Mutating a minibinder against a polymerase beta nucleotidyltransferase domain

The surface covered by the binder combined an aromatic and aliphatic patch, formed by a short helix and a neighbouring loop, with a rim of acidic and basic side chains. It belonged to a polymerase beta nucleotidyltransferase domain-containing protein from Ignavibacteria. All structures and binding outcomes here were predicted by computer, and none was measured in an assay.

Target sequence: MKDERLNNIVKILIDKLHPKKLILFGSRGKEVASFNSDYDIAVDTNQISIREKRELKEKIDEIIGLHKFDLVFLKEVEKGFADLIQKTGKVIYER

Starting binder: MLEEFYKFIENPDKSAEEIKKIIRRLRRYYKENEEKGELDPSEIKQMRYYIYYLEELLEEKEQ

Computed backbone of the complex, before any changes:
């Protein structure tokens, strides 16, 4: 990965969530009116509390500056959405 | 409506015209639910990713 912000995000997610898998999905560098997040990452891990999710997002928001970050927990979203992410996304970490 | 999209994902070998029809139907479906106040943040992300995926496929067909 040559994206330094992405590398830092991944390190934080691995350290805090100990995930089985991280998947990058959505557009990176393409303008799509229906998709406006700079970093959309799906994680395969056990659920964490709402407070823990907020703290994690706050930490990541501090390092990404003006870019936006969004985290999707695969175990928490609708099955069809999780399936499409896993079918079409780019696996960026897997243990 | 989502049943049609999920069936399409299982068999994505569709013409550009058919993909355009699915995009229009999905946009209408989510717009109608948004106007009723029935979309939460997760469903908005779902809609955006589904439409993004279809638009990528359409671009491949039109090249």
């Amino acid at each position: 990965m040559k994206d330094e912000r992405l590398n830092n995000i991944v390190k934080i997610l691995i350290d805090k969530l100990h995930p089985k898998k991280l998947i990058l999905f959505g557009s990176r560098g393409k303008e799509v009116a229906s998709f406006n997040s700079d970093y959309d990452i799906a994680v395969d891990t056990n659920q964490i509390s709402i407070r823990e999710k907020r703290e994690l997002k706050e930490k990541i928001d501090e390092i990404i500056g003006l870019h936006k970050f969004d985290l999707v927990f695969l175990k928490e979203v609708e099955k069809g959405f999780a399936d499409l992410i896993q079918k079409t996304g780019k696996v960026i970490y897997e243990r | 409506m989502l049943e049609e999209f999920y069936k399409f994902i299982e068999n994505p070998d569709k013409s550009a015209e058919e993909i355009k029809k699915i995009i229009r139907r999905l946009r209408r479906y989510y717009k109608e639910n948004e106007e009723k106040g029935e979309l939460d943040p997760s469903e908005i992300k779902q809609m955006r990713y589904y439409i993004y995926y279809l638009e990528e496929l359409l671009e491949e067909k039109e090249q």

The binder had 63 residues in three helices. Its third helix lay across the patch, and its first reached the target's Glu78, Gly80 and Leu84. Each mutant was made from, and compared with, the best design up to that point, called the baseline.

1. Y29L+S42V changed Tyr29, a helix 2 residue with no steady target contact, and Ser42, which sat in helix 3 and grazed the target's Val77 and Phe81. The mutant was predicted to perform better against the target and became the baseline. Leu29 stayed out of the interface, while Val42 rested against Val77, plausibly a better partner for that nonpolar side chain than serine. The binder's Lys45 gained a salt bridge to the target's Asp40, although helix 1 lost a contact with Leu84 and a hydrogen bond to Glu78. The two mutations' contributions could not be separated.

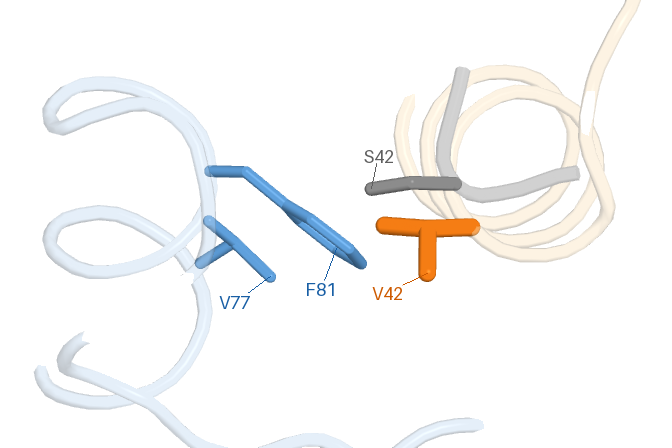
S42V beside the target's Val77 and Phe81, with the old side chain gray, the new one orange and target residues blue. Here and below, any dashes link polar atoms that lie close in one sampled model; the discussion ignores those that don't recur across predictions.

2. K45R replaced a helix 3 lysine that lay against the target's Phe25 and Phe81 and formed salt bridges with Asp40 and Asp70. Predicted binding was impaired, and the baseline stood. Arg45 kept only the interaction with Asp70. Charge alone was evidently not enough: the broad guanidinium group probably fitted less well among the rings and carboxylates than lysine's compact amine.

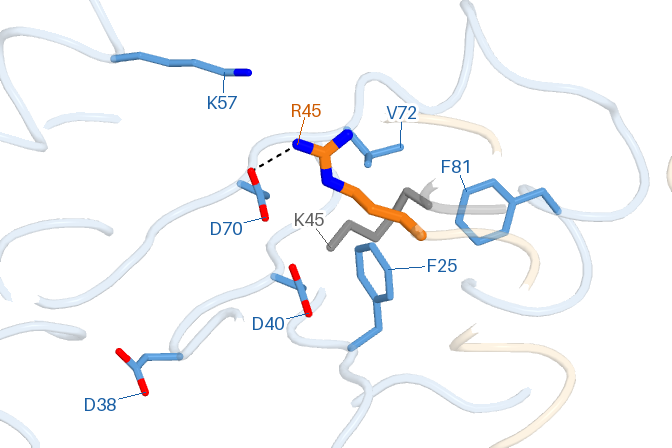
K45R with the target's Phe25, Asp40, Asp70 and Phe81.

3. Y49K altered the middle of helix 3, where tyrosine touched the target's Phe25, Gly26, Phe81, Leu84 and Ile85 and hydrogen-bonded to Thr88. With this mutation, computed affinity fell sharply, and it was dropped. The mutant could not be placed on the target with confidence. Lysine presumably left much of the ring's space empty while bringing a charge into a largely nonpolar pocket.

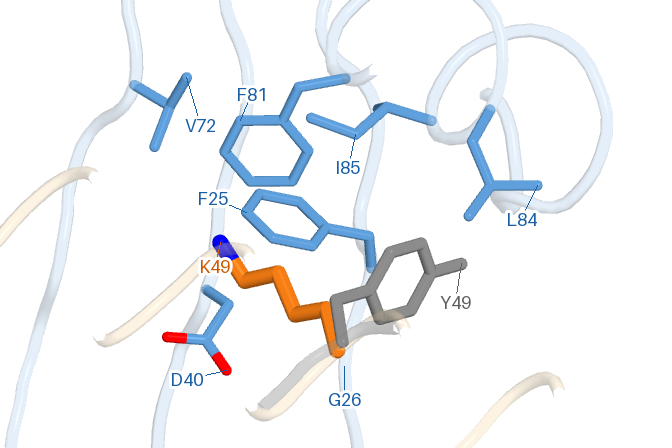
Y49K laid onto the baseline pose, near the target's Phe25, Phe81, Leu84 and Ile85.

4. R48E+Y52L changed two helix 3 residues: Arg48, which brushed the target's Val32, and Tyr52, which leaned on Ser27. The predicted binding outlook was neutral, so neither was kept. Glu48 and the binder's Tyr30 both reached the target's Phe35, and Leu52 met Gly26 and Ser27. This edge of the site seemed tolerant, though opposing effects could have cancelled.

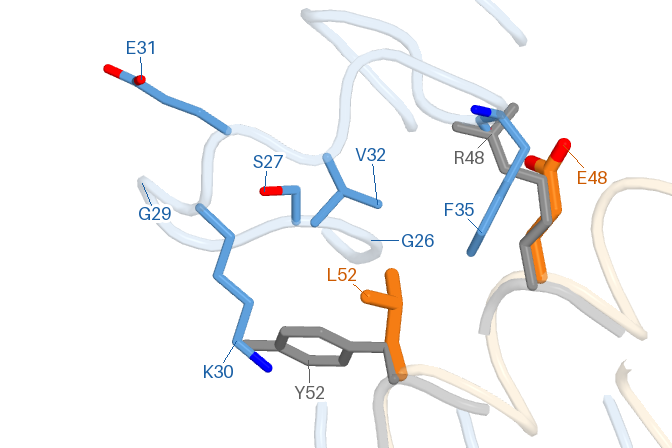
R48E and Y52L near the target's Gly26, Ser27, Val32 and Phe35.

5. Y53I replaced a helix 3 tyrosine lying over the target's Leu84 and Thr88. The mutant was predicted to outperform the baseline and took its place. Ile53 kept both contacts, while in helix 1 Tyr6 reached the target's Asp83 and Glu10 formed a salt bridge with Lys87. The smaller side chain may have covered the same nonpolar spot while letting helix 1 settle closer.

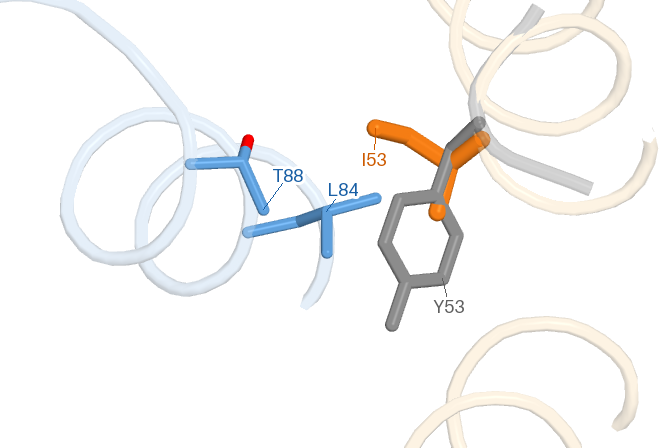
Y53I with the target's Leu84 and Thr88.

6. K36L+L57V changed Lys36 in helix 2 and Leu57 in helix 3, neither of which touched the target consistently. Modelled binding was severely impaired, and the pair was discarded. No reliable pose emerged, and the contacts offered no explanation. An effect on the binder's own fold was possible, since valine favors helices less than leucine, but this mutant could not assign the blame.

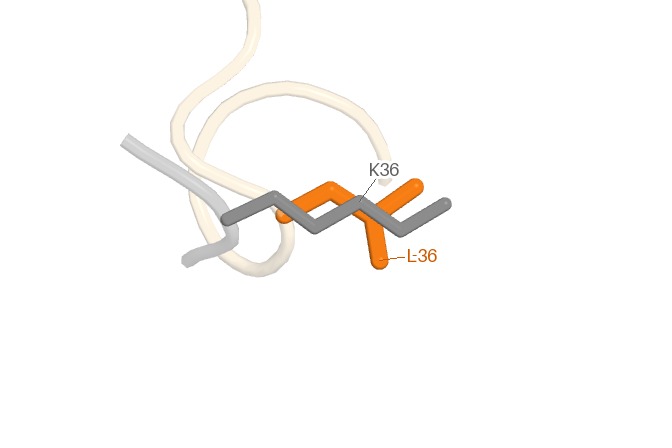
K36L, with no target residue close enough to be drawn.

7. Y49K+Y50N replaced the tyrosine in the target's pocket together with its neighbour Tyr50, which contacted the target's Phe81 and Leu84 and hydrogen-bonded to the Phe81 backbone. Expected affinity dropped steeply, leaving the baseline unchanged. The binding geometry was again uncertain, probably because so much aromatic surface had gone. Y49K alone had already done comparable damage, so little could be learned about Asn50.

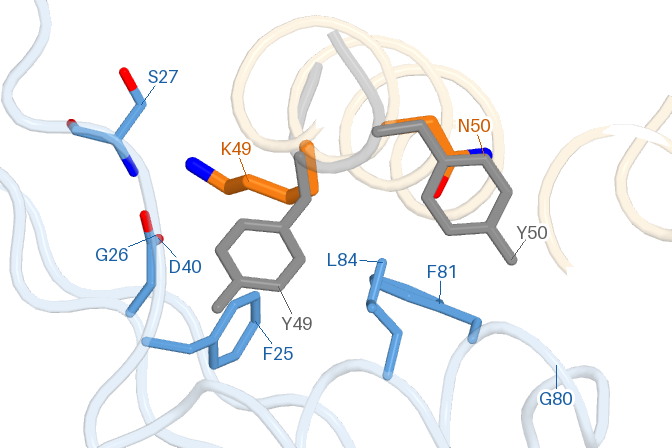
Y49K and Y50N laid onto the baseline pose, near the target's Phe25, Phe81 and Leu84.

8. E10M+Y52L replaced Glu10 in helix 1, which paired with the target's Lys87, and Tyr52, which touched Ser27. The predicted outlook for binding was positive, and this mutant became the baseline. Met10 lay against Lys87, and Leu52 against Gly26. The binder's Tyr6 lost Leu84 but gained a hydrogen bond to Asp83, and Ile53 reached the target's Lys30. An exposed salt bridge is often worth little, so covering the lysine's hydrocarbon stem may have been a good trade. Leucine may also have suited the loop, and neither mutation was tested alone.

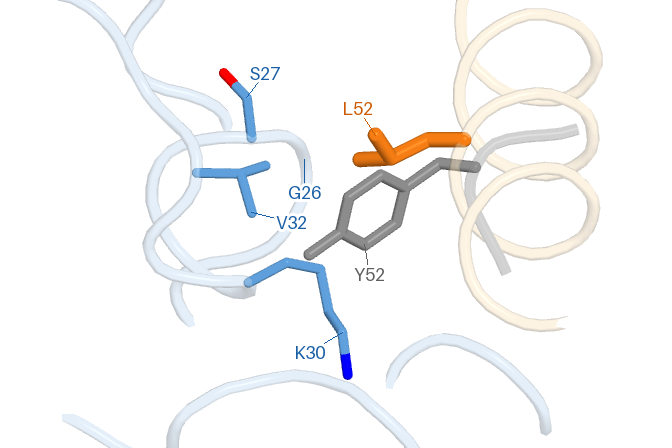
Y52L with the target's Gly26, Ser27 and Lys30.

9. K36L+E43Q changed Lys36 and, in helix 3, Glu43, both without lasting target contacts. The mutant was predicted to perform on par with the baseline and was not adopted. Leu36 stayed clear, and Gln43 only skimmed the target's Glu78. That K36L was tolerated here shifted suspicion for mutant 6 toward L57V or the combination.

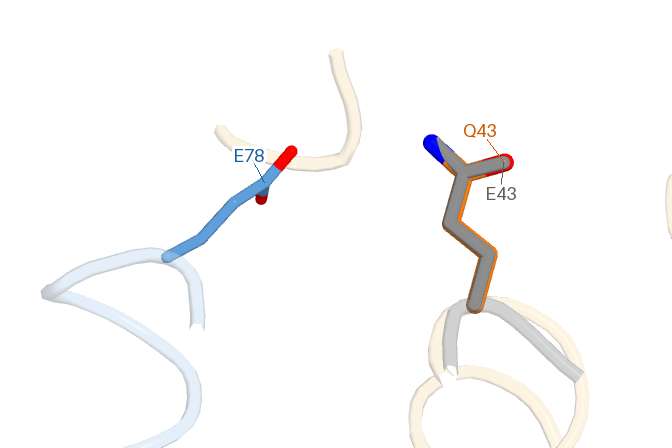
E43Q beside the target's Glu78.

10. E17D+I44F altered Glu17 in helix 2 and Ile44 in helix 3, both outside the interface. Predicted binding was preserved, and the baseline stayed. Neither new side chain engaged the target, which probably explained the lack of change. Elsewhere, Ile53 picked up the target's Leu84, while Val42 lost Val77.

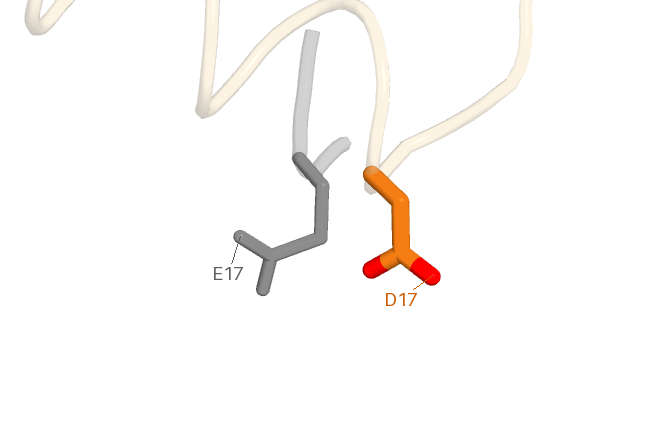
E17D, with no target residue in drawing range.

11. Y49D put aspartate in place of the tyrosine that sat among the target's Phe25, Gly26, Phe81, Leu84 and Ile85 and bonded to Thr88. Computed affinity fell heavily, and the mutation was rejected. No trustworthy pose was found. A short carboxylate could hardly fill the pocket and would be costly to strip of water. Charges of both signs had now fared badly here.

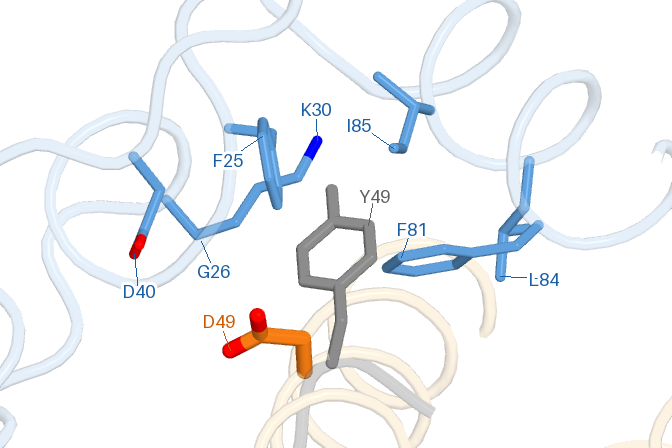
Y49D among the target's Phe25, Phe81, Leu84 and Ile85.

12. I22S+R25D changed two helix 2 residues that had no regular contact with the target. The binding outlook was computed to be neutral, and the pair was set aside. Ser22 and Asp25 also stayed off the target, so the lost bulk and reversed charge were probably too remote to matter.

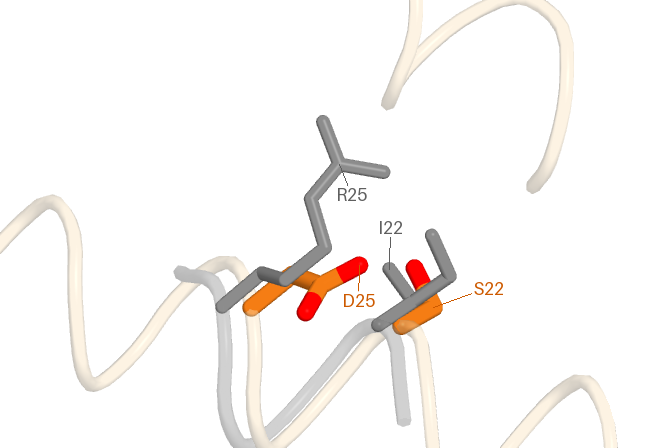
I22S and R25D, with no target residue near enough to show.

13. D13E+K36L combined a change in the loop after helix 1 with the Lys36 substitution, both away from the interface. The mutant was predicted to match the baseline, which was retained. Neither new residue made a steady target contact, further suggesting that Leu36 was harmless by itself.

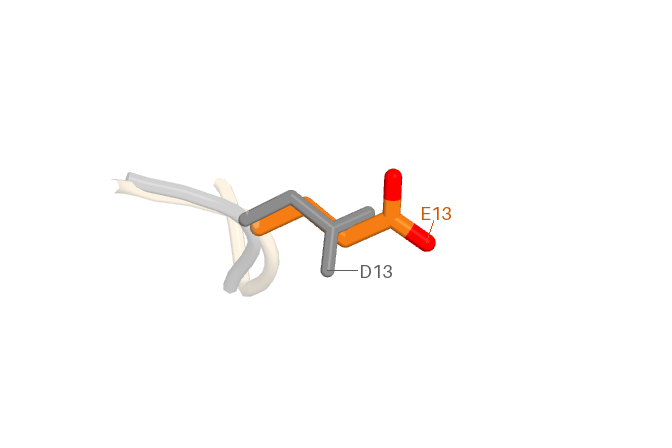
D13E, with no target residue close enough to appear.

14. M1P+L57V replaced the N-terminal methionine, which grazed the target's Glu78, and Leu57, which made no steady contact. Modelled binding was impaired, and neither was carried forward. Pro1 still grazed Glu78, Val57 stayed clear, and the binder's Tyr6 regained Leu84, so the contacts did not explain the loss. Both mutants containing L57V had declined, hinting that Leu57 supported the fold, although it was never changed alone.

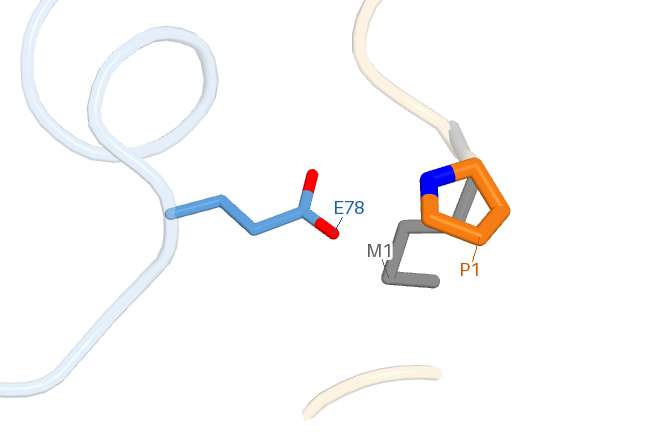
M1P beside the target's Glu78.

15. N11D+R48E changed Asn11, a loop residue off the interface, and Arg48, which now lightly touched the target's Asp38. Expected affinity held steady, and so did the baseline. Asp11 made no steady contact, while Glu48 and the binder's Ile51 met the target's Phe35, and Ile53 traded Lys30 for Leu84. As in mutant 4, reaching Phe35 brought no net gain, suggesting that position 48 was peripheral.

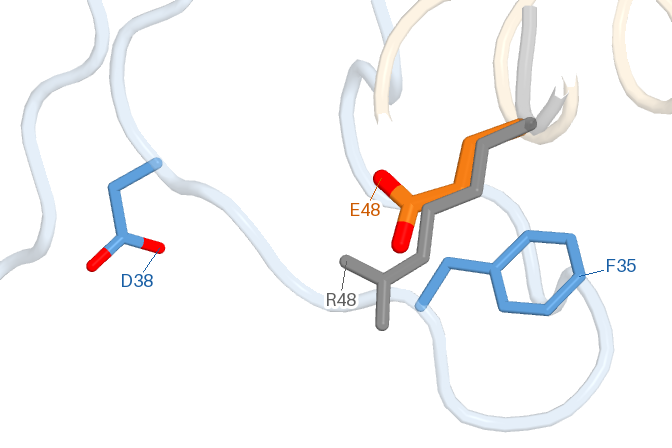
R48E with the target's Phe35 and Asp38.

16. Y49W+L52Y replaced the pocket tyrosine, with its nonpolar contacts and bond to the target's Thr88, and the leucine resting on Gly26. The predicted binding outlook was strongly negative, and the mutant was discarded. Trp49 kept Phe25, Gly26, Phe81 and the Thr88 hydrogen bond but lost Leu84 and Ile85, while Tyr52 only brushed Arg28. The binder's Lys45 lost Phe25 and Ile53 lost Lys30, though Tyr6 regained Leu84. The indole may have been too large to seat properly. Tyr52 had been tolerated in earlier baselines, making Trp49 the likelier cause, but both could have contributed.

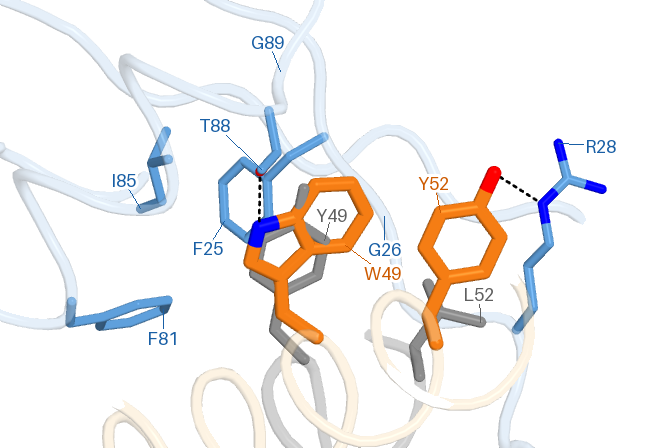
Y49W and L52Y with the target's Phe25, Gly26, Arg28, Phe81, Ile85 and Thr88.

17. E3Y+E56P changed Glu3 in helix 1, which just reached the target's Glu78, and Glu56 in helix 3, which formed a salt bridge with Lys30. The mutant was predicted to perform worse than the baseline and was not kept. Tyr3 lay against Glu78 and Gly80 and made a backbone hydrogen bond to Glu78. Pro56, however, lost the salt bridge, and the binder's Tyr50 lost its hold on Phe81. Proline may have distorted the main binding helix, outweighing any benefit from Tyr3.

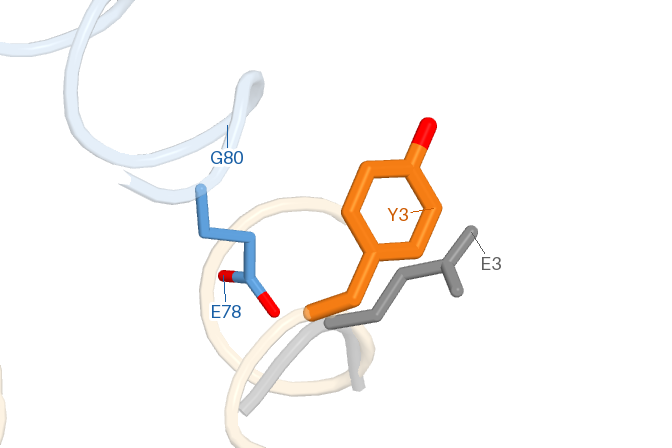
E3Y with the target's Glu78 and Gly80.

The best design overall was mutant 8, carrying E10M+Y29L+S42V+Y52L+Y53I. It was predicted to bind far better than the starting design, with a confidently modelled interface.

Final binder: MLEEFYKFIMNPDKSAEEIKKIIRRLRRLYKENEEKGELDPVEIKQMRYYILILEELLEEKEQ

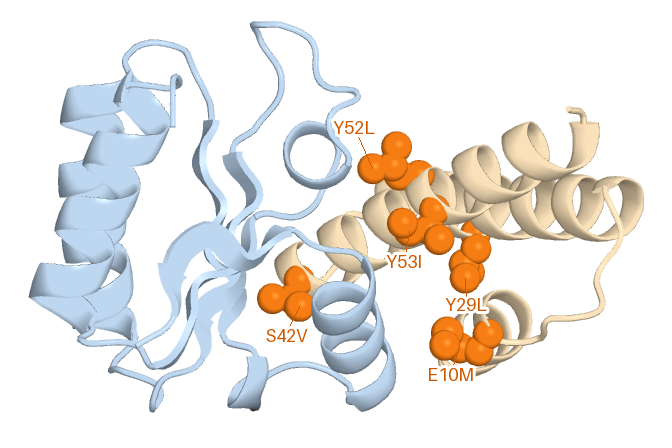
The final complex, with the target pale blue, the binder pale orange and the side chains that differ from the start as orange spheres.

The predictions favored an interface built on helix 3, with tyrosine at binder position 49 filling the pocket of the target's Phe25, Gly26, Phe81, Leu84 and Ile85 and bonding to Thr88. At 45 they preferred lysine, which finally paired with the target's Asp38, Asp40 and Asp70. The binder's Tyr50 on Phe81 and Leu84, Gln46 and Tyr6 hydrogen-bonded to Glu78 and Asp83 respectively, Ile9 on Leu84 and Glu56 paired with Lys30 completed the site, though none was tested alone.

Around this core, the predictions favored medium-sized nonpolar side chains, most clearly isoleucine at 53. The binder's Val42, Leu52 and Met10, facing the target's Val77, Gly26 and Lys87, were supported only as members of pairs. The predictions argued against a charge at 49 or arginine at 45 and, less directly, against tryptophan at 49, proline at 56 and valine at 57.